A tryptophan on a largely helical face of Pas23 is the landmark of this site, with charged side chains close by. A 90-residue minibinder lays two helices across that face. Nothing here is measured in a lab: both the structures and the effect of each mutant are computed.

Target: MPLGTPVDPAFVLGTREHAERLTEGRHAGVQAALQWLAFSHLPEDLQRFSRPFYQTAAELLIEITVDSPELTTALNSLVEAKDWAVRAGIRAKHGRPGPVARPATVVNPPLFEEPGQ

Starting binder: MSRRERREARMEELRAEIRMYTRVIRQLIRNIGVGIDLYQDAVDNAGGDDDDEEVVEEFRILLVEDIGQLGDSIALLIAAIIELRELEAQ

Here is the predicted structure of the unmutated complex.
Amino acid sequence: MPLGTPVDPAFVLGTREHAERLTEGRHAGVQAALQWLAFSHLPEDLQRFSRPFYQTAAELLIEITVDSPELTTALNSLVEAKDWAVRAGIRAKHGRPGPVARPATVVNPPLFEEPGQ
Amino acid sequence: MSRRERREARMEELRAEIRMYTRVIRQLIRNIGVGIDLYQDAVDNAGGDDDDEEVVEEFRILLVEDIGQLGDSIALLIAAIIELRELEAQ
């Protein structure tokens, strides 16, 4: 589906479409790992924490053109590191300490809510 | 490389993939457990202001992504197991 912009998303770093183009013809595990490094769907403030991992993976895939279990392992390791970096970024962005919860000022408990509902 | 040698090399590749996806799946399950705790903590401590609701949403998004990655990893593991069993039956 066209996006209504002049920029083709397949040429925008961090989109699913860019990941699909970059890994065309590669092993399914390589394709999956880069898809999970894509970040354009994340809230805009969080994208900066994920972007370096995608950039690293993209550079590796440009240089390493032969697929192997070692390459897939490296990419999946980047996915795991990205997940933790984004979680750490959430804390830093909101000024929150670690897992120790602060007492909340309760106004309206958000039981059973879904995002965007 | 002979046909037999190519088959044996592919089987070794598949065994490495199976070990790798097994490791990834185990780690994802642990990380999802942590993600559930983080999400629940954000919900339990939400005071209803916009900042609290944003944190809840952000952890929810990450948890949903981890679950999706788990599904992909399981599918890739199963595919590798099936191919290995087919090669072993030759």

Edits always refer to the binder, and each mutant is compared with the parent sequence, meaning the best design so far.

## Mutant 1: V55S

In this binder, V55S is not predicted to alter binding. On helix 2, valine touches target H94 and R96, while the smaller serine reaches only H94. Binder D51 also loses its hydrogen bond to H94. Neither loss seems costly, and the parent sequence stays.

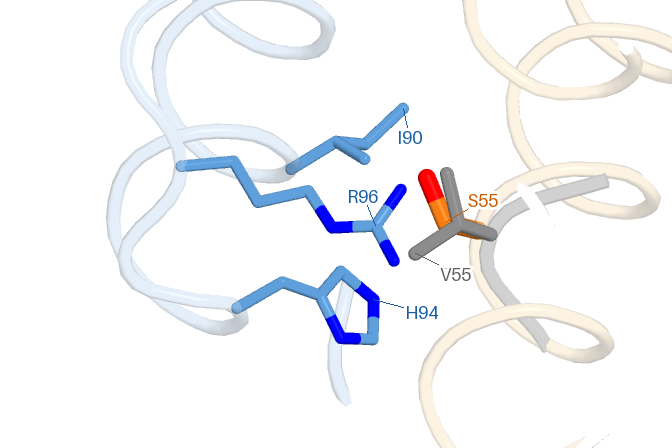
V55S near target I90, H94 and R96, with the old side chain gray, the new one orange and target residues blue. Throughout, dashed lines are the polar contacts of just the one model drawn; the text goes by what most predictions agree on, which may be fewer bonds.

## Mutant 2: N31D/N45F/R60M

The binder with N31D/N45F/R60M is a comparable predicted hit to the parent sequence. On helix 1, D31 still rests against target W84 but brings a negative charge near target E80. Binder F45 only grazes target R96, and position 60 has no lasting contact either way. None is kept.

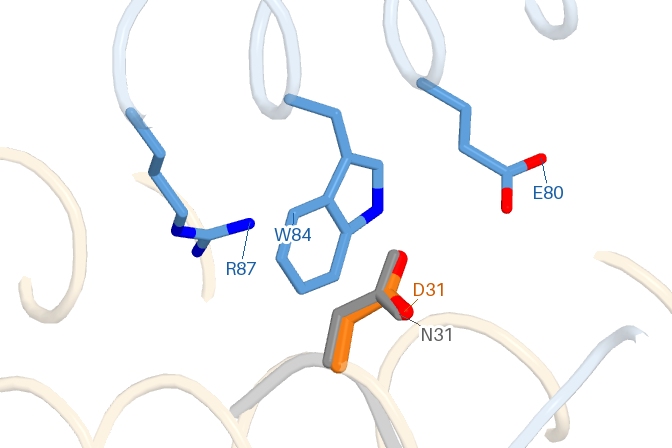
N31D with target E80, W84 and R87.

## Mutant 3: N31W/V43M/E57Q

N31W/V43M/E57Q is flagged as probably looser than the parent sequence, and is dropped. The bulky W31 leans on target E80 instead of W84, while binder positions 43 and 57 make no steady contact. Leaving W84 may hurt, but these edits aren't tested separately.

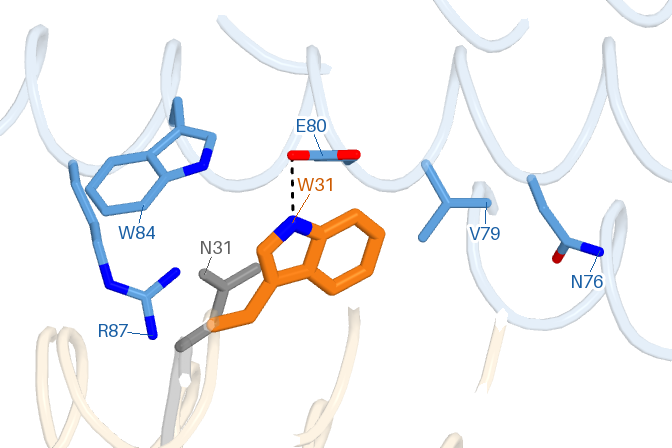
N31W with target N76, V79, E80, W84 and R87.

## Mutant 4: V43W/F59I/L76I

With V43W/F59I/L76I, the binder's predicted hold loosens. Two helix 2 contacts fade: I59 loses the phenylalanine's contact with target I90, and I76 merely brushes target A28, G29 and A32, where leucine sat against A28. Binder W43 finds no partner. Poorer hydrophobic packing is a plausible cause, and the parent sequence stays.

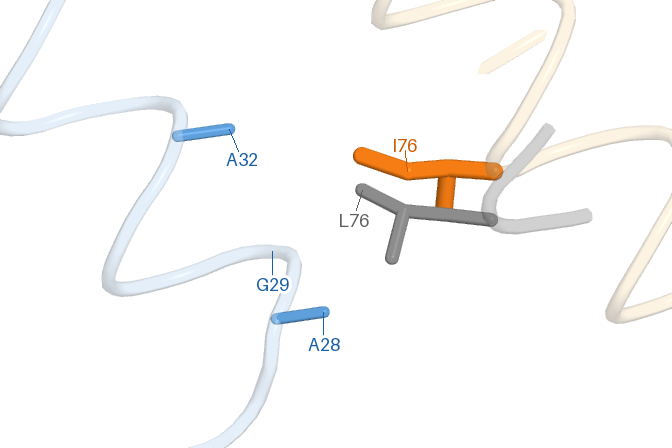
L76I with target A28, G29 and A32.

## Mutant 5: E13K/V24L/F59I

E13K/V24L/F59I leaves predicted binding about the same and isn't kept. On helix 1, K13 still touches target P69 despite the charge reversal, and L24 still meets target N76. I59 hardly reaches target I90, so weakening that contact may not explain mutant 4 by itself.

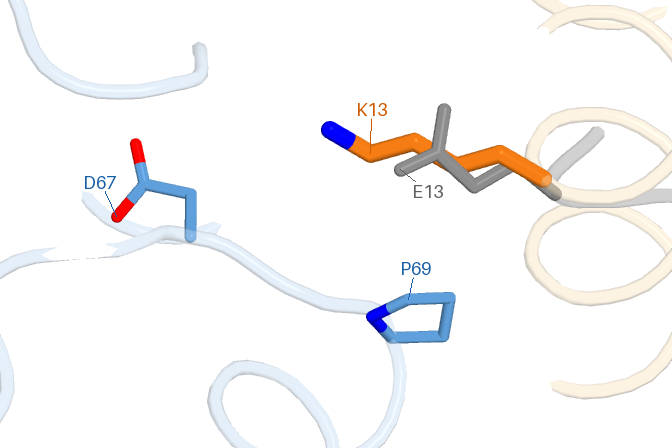
E13K with target D67 and P69.

## Mutant 6: N31D

With N31D alone, the binder is again a comparable predicted hit. Aspartate keeps the contact with target W84, and binder L38 now touches target R87. Any repulsion from target E80 seems small or offset. The parent sequence keeps N31.

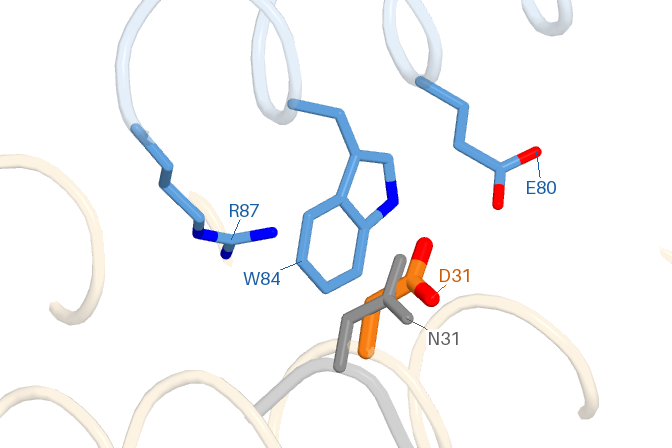
N31D alone, with target E80, W84 and R87.

## Mutant 7: Y21F/E58Q/F59K

Y21F/E58Q/F59K comes out as probably looser than the parent sequence. Binder E58 lies against target L46 and I90, forms a salt bridge with K93 and hydrogen-bonds to H94. Neutral glutamine keeps only the packing. K59 scarcely touches target I90, and binder E65 loses its salt bridge to target K82, while F21 settles against target T72. The lost polar links are likely culprits, though no edit is isolated. All are discarded.

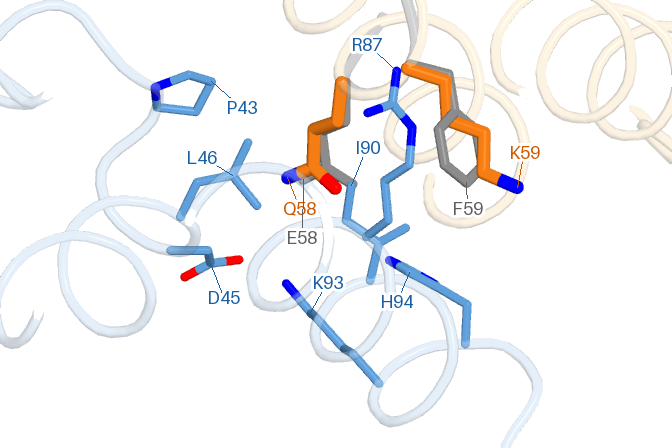
E58Q and F59K with target P43, D45, L46, R87, I90, K93 and H94.

## Mutant 8: D52Y

With D52Y, the predicted hold is essentially unchanged. Near the start of helix 2, a salt bridge to target R96 gives way to a glancing tyrosine contact. That bridge looks dispensable, although neighboring contacts shift too. The edit isn't kept.

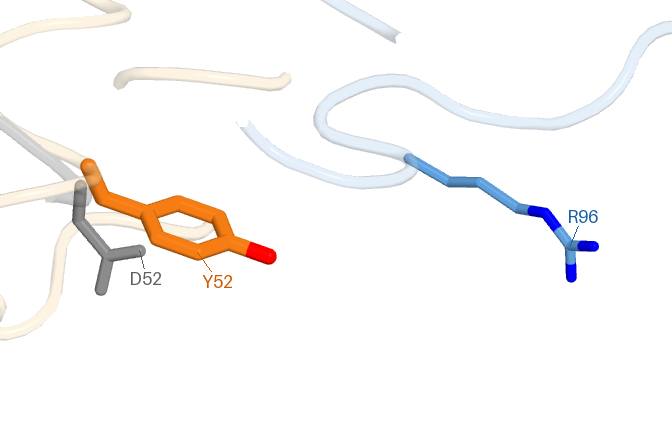
D52Y with target R96.

## Mutant 9: V55N/F59Y/L62V

In this binder, V55N/F59Y/L62V boosts predicted binding and becomes the parent sequence. N55 keeps valine's contacts with target H94 and R96. Y59 retains target I90 and adds R87, while the shorter V62 trades target V86 and I90 for D83, still touching R87. Tyrosine's ring and polar tip suit an arginine, and valine may leave it room, but the credit belongs to the set.

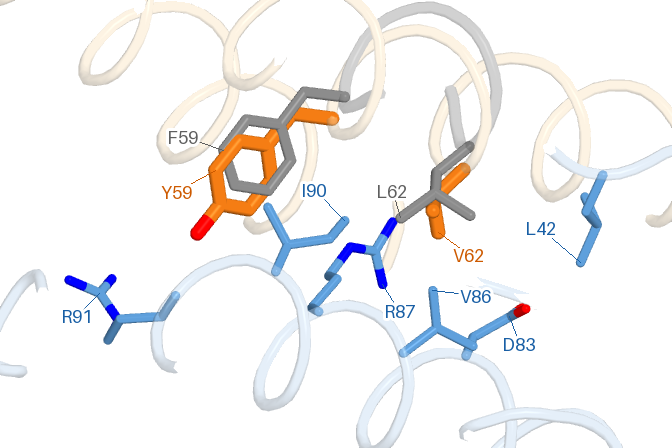
L62V and F59Y with target L42, D83, V86, R87, I90 and R91.

## Mutant 10: N55A/E58D/D72T

The binder with N55A/E58D/D72T is a weaker predicted hit and is dropped. A55 loses target R96, and T72 touches target W36 without aspartate's hydrogen bond. D58 keeps the salt bridge and hydrogen bond but no longer nestles against target K93. Binder Y59 also slips off target R87. Several small losses may be adding up.

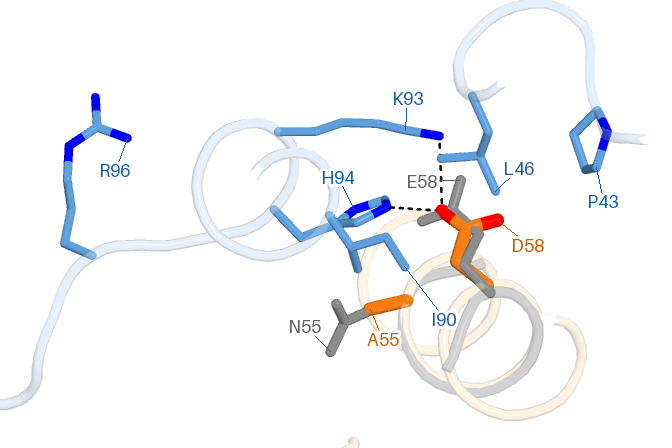
E58D and N55A with target P43, L46, I90, K93, H94 and R96.

## Mutant 11: R30V

R30V is flagged as probably indistinguishable from the parent sequence and isn't kept. Neither side chain at this helix 1 position contacts the target steadily. Binder Q27 loses its hydrogen bond to target E80 at no apparent cost.

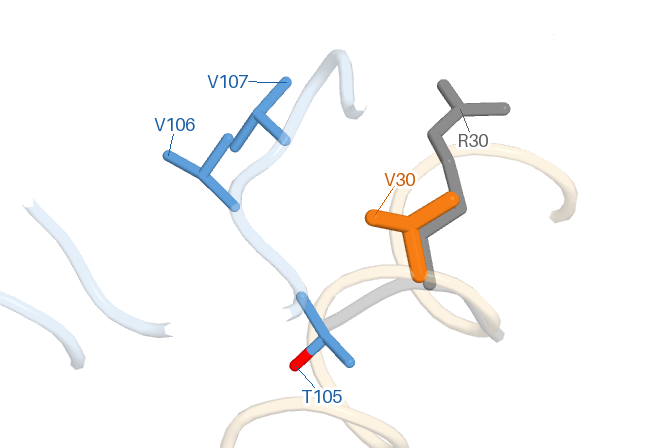
R30V with target T105, V106 and V107.

## Mutant 12: Q27K/D72T/S73N

With Q27K/D72T/S73N, the predicted hold tightens, and all three edits carry forward. K27 replaces a neutral hydrogen bond to target E80 with a salt bridge. Binder T72 hydrogen-bonds to target W36 this time, N73 skims target N76, and binder Q69 gains a hydrogen bond to target D83. The new charge pair is an appealing explanation, but isn't isolated. D72T has now appeared in both a loss and a gain, so its own effect is unclear.

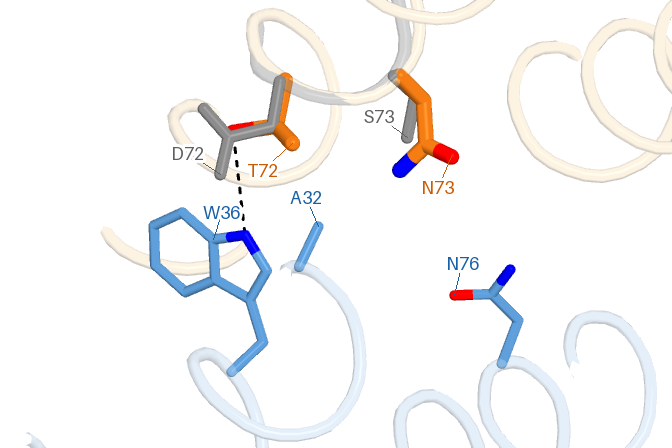
D72T and S73N with target A32, W36 and N76.

## Mutant 13: E17Y/N31W/Q69F

E17Y/N31W/Q69F makes no clear difference to predicted binding. Y17 swaps a hydrogen bond to target H27 for one to the S68 backbone, and lies against H27, S68 and P69. W31 touches both target E80 and W84, unlike in mutant 3, but loses asparagine's hydrogen bond to E80. F69 meets target W36 and V79 but cannot hydrogen-bond to D83. Added packing may simply offset lost polar contacts. The parent sequence stays.

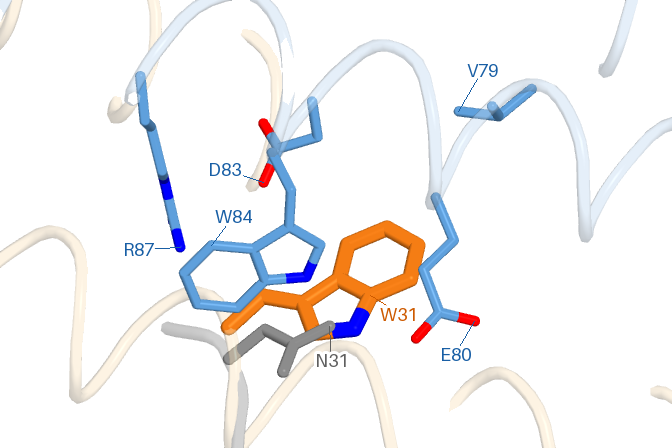
N31W with target V79, E80, D83, W84 and R87.

## Mutant 14: E17K/K27Y/I61V

The binder with E17K/K27Y/I61V is a far weaker predicted hit and is discarded. K17 still hydrogen-bonds to target H27, and V61 still touches target P43. Y27, however, rests on target E80 with no salt bridge, and binder N31 loses its links to target E80 and W84. Disruption around E80 is the likeliest cause, though the other edits may contribute.

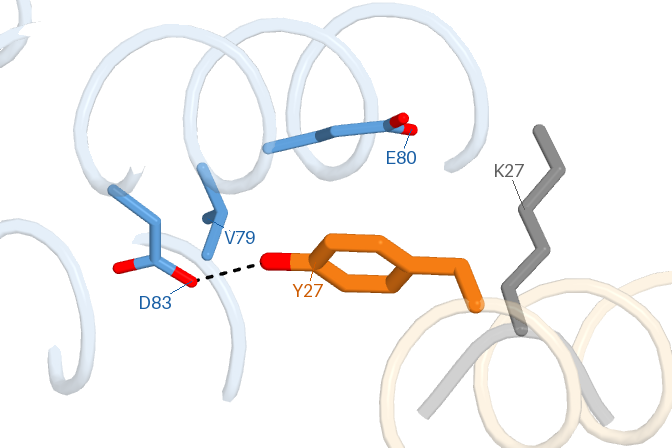
K27Y with target V79, E80 and D83.

## Mutant 15: D66E

D66E is flagged as probably tighter and becomes the parent sequence. Both acids, midway along helix 2, form a salt bridge with target R87 while sitting near the like-charged target D83. The contacts therefore don't explain the gain, though glutamate's extra methylene might allow better geometry.

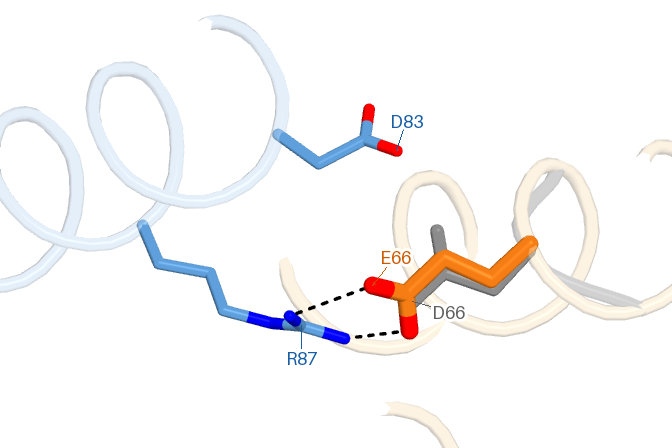
D66E with target D83 and R87.

## Mutant 16: E54V

With E54V, the predicted hold stays about the same. Valine gives up a salt bridge to target K93 and contact with H94, but also removes a negative charge near target D45. These effects may cancel. Binder D51 and E58 lose their hydrogen bonds to H94 as D52 gains one. The edit isn't kept.

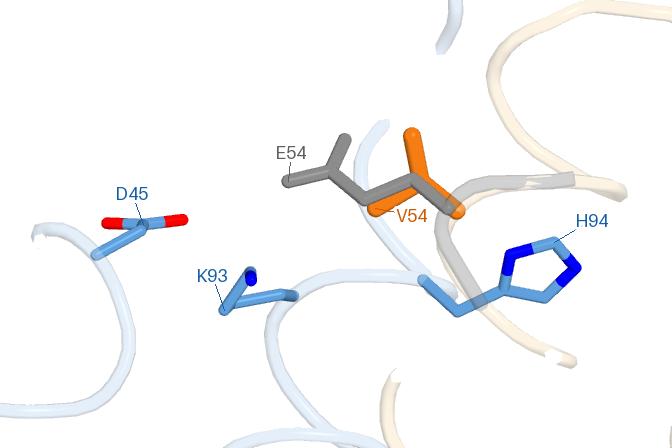
E54V with target D45, K93 and H94.

## What Pas23 wants from a binder

The best design is mutant 15, carrying Q27K/V55N/F59Y/L62V/D66E/D72T/S73N. It is predicted to bind far better than the start, with a confidently modelled interface.

Final binder: MSRRERREARMEELRAEIRMYTRVIRKLIRNIGVGIDLYQDAVDNAGGDDDDEENVEEYRIVLVEEIGQLGTNIALLIAAIIELRELEAQ

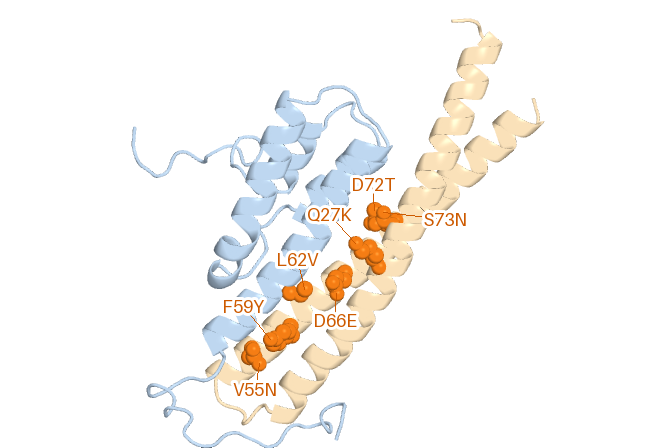
The final complex, with the target pale blue, the binder pale orange and side chains that differ from the start as orange spheres.

On helix 1, the predictions favor a positive charge at 27 facing target E80, and a residue at 31 that stays against target W84. On helix 2, they favor glutamate at 58 for target K93 and H94, tyrosine at 59 over target R87 and I90, and a compact valine at 62. Glutamate at 66, paired with target R87, is the only gain traced to a single edit; the other preferences are inferred from combinations.

Target W36 is met by polar side chains at binder 65, 69 and 72. Hydrophobic contacts complete the modelled interface: binder M20, V34, I61 and L76 meet target T72, W84, P43 and A28, respectively.

The predictions argue against trading lysine 27 for an aromatic, neutralizing or shortening glutamate 58, or putting lysine at 59, though each was tried only alongside other edits. The single edits at 30, 52, 54 and 55 change little, so the charge pairs with target E80 and R87, and the packing around them, look like the first things to get in place.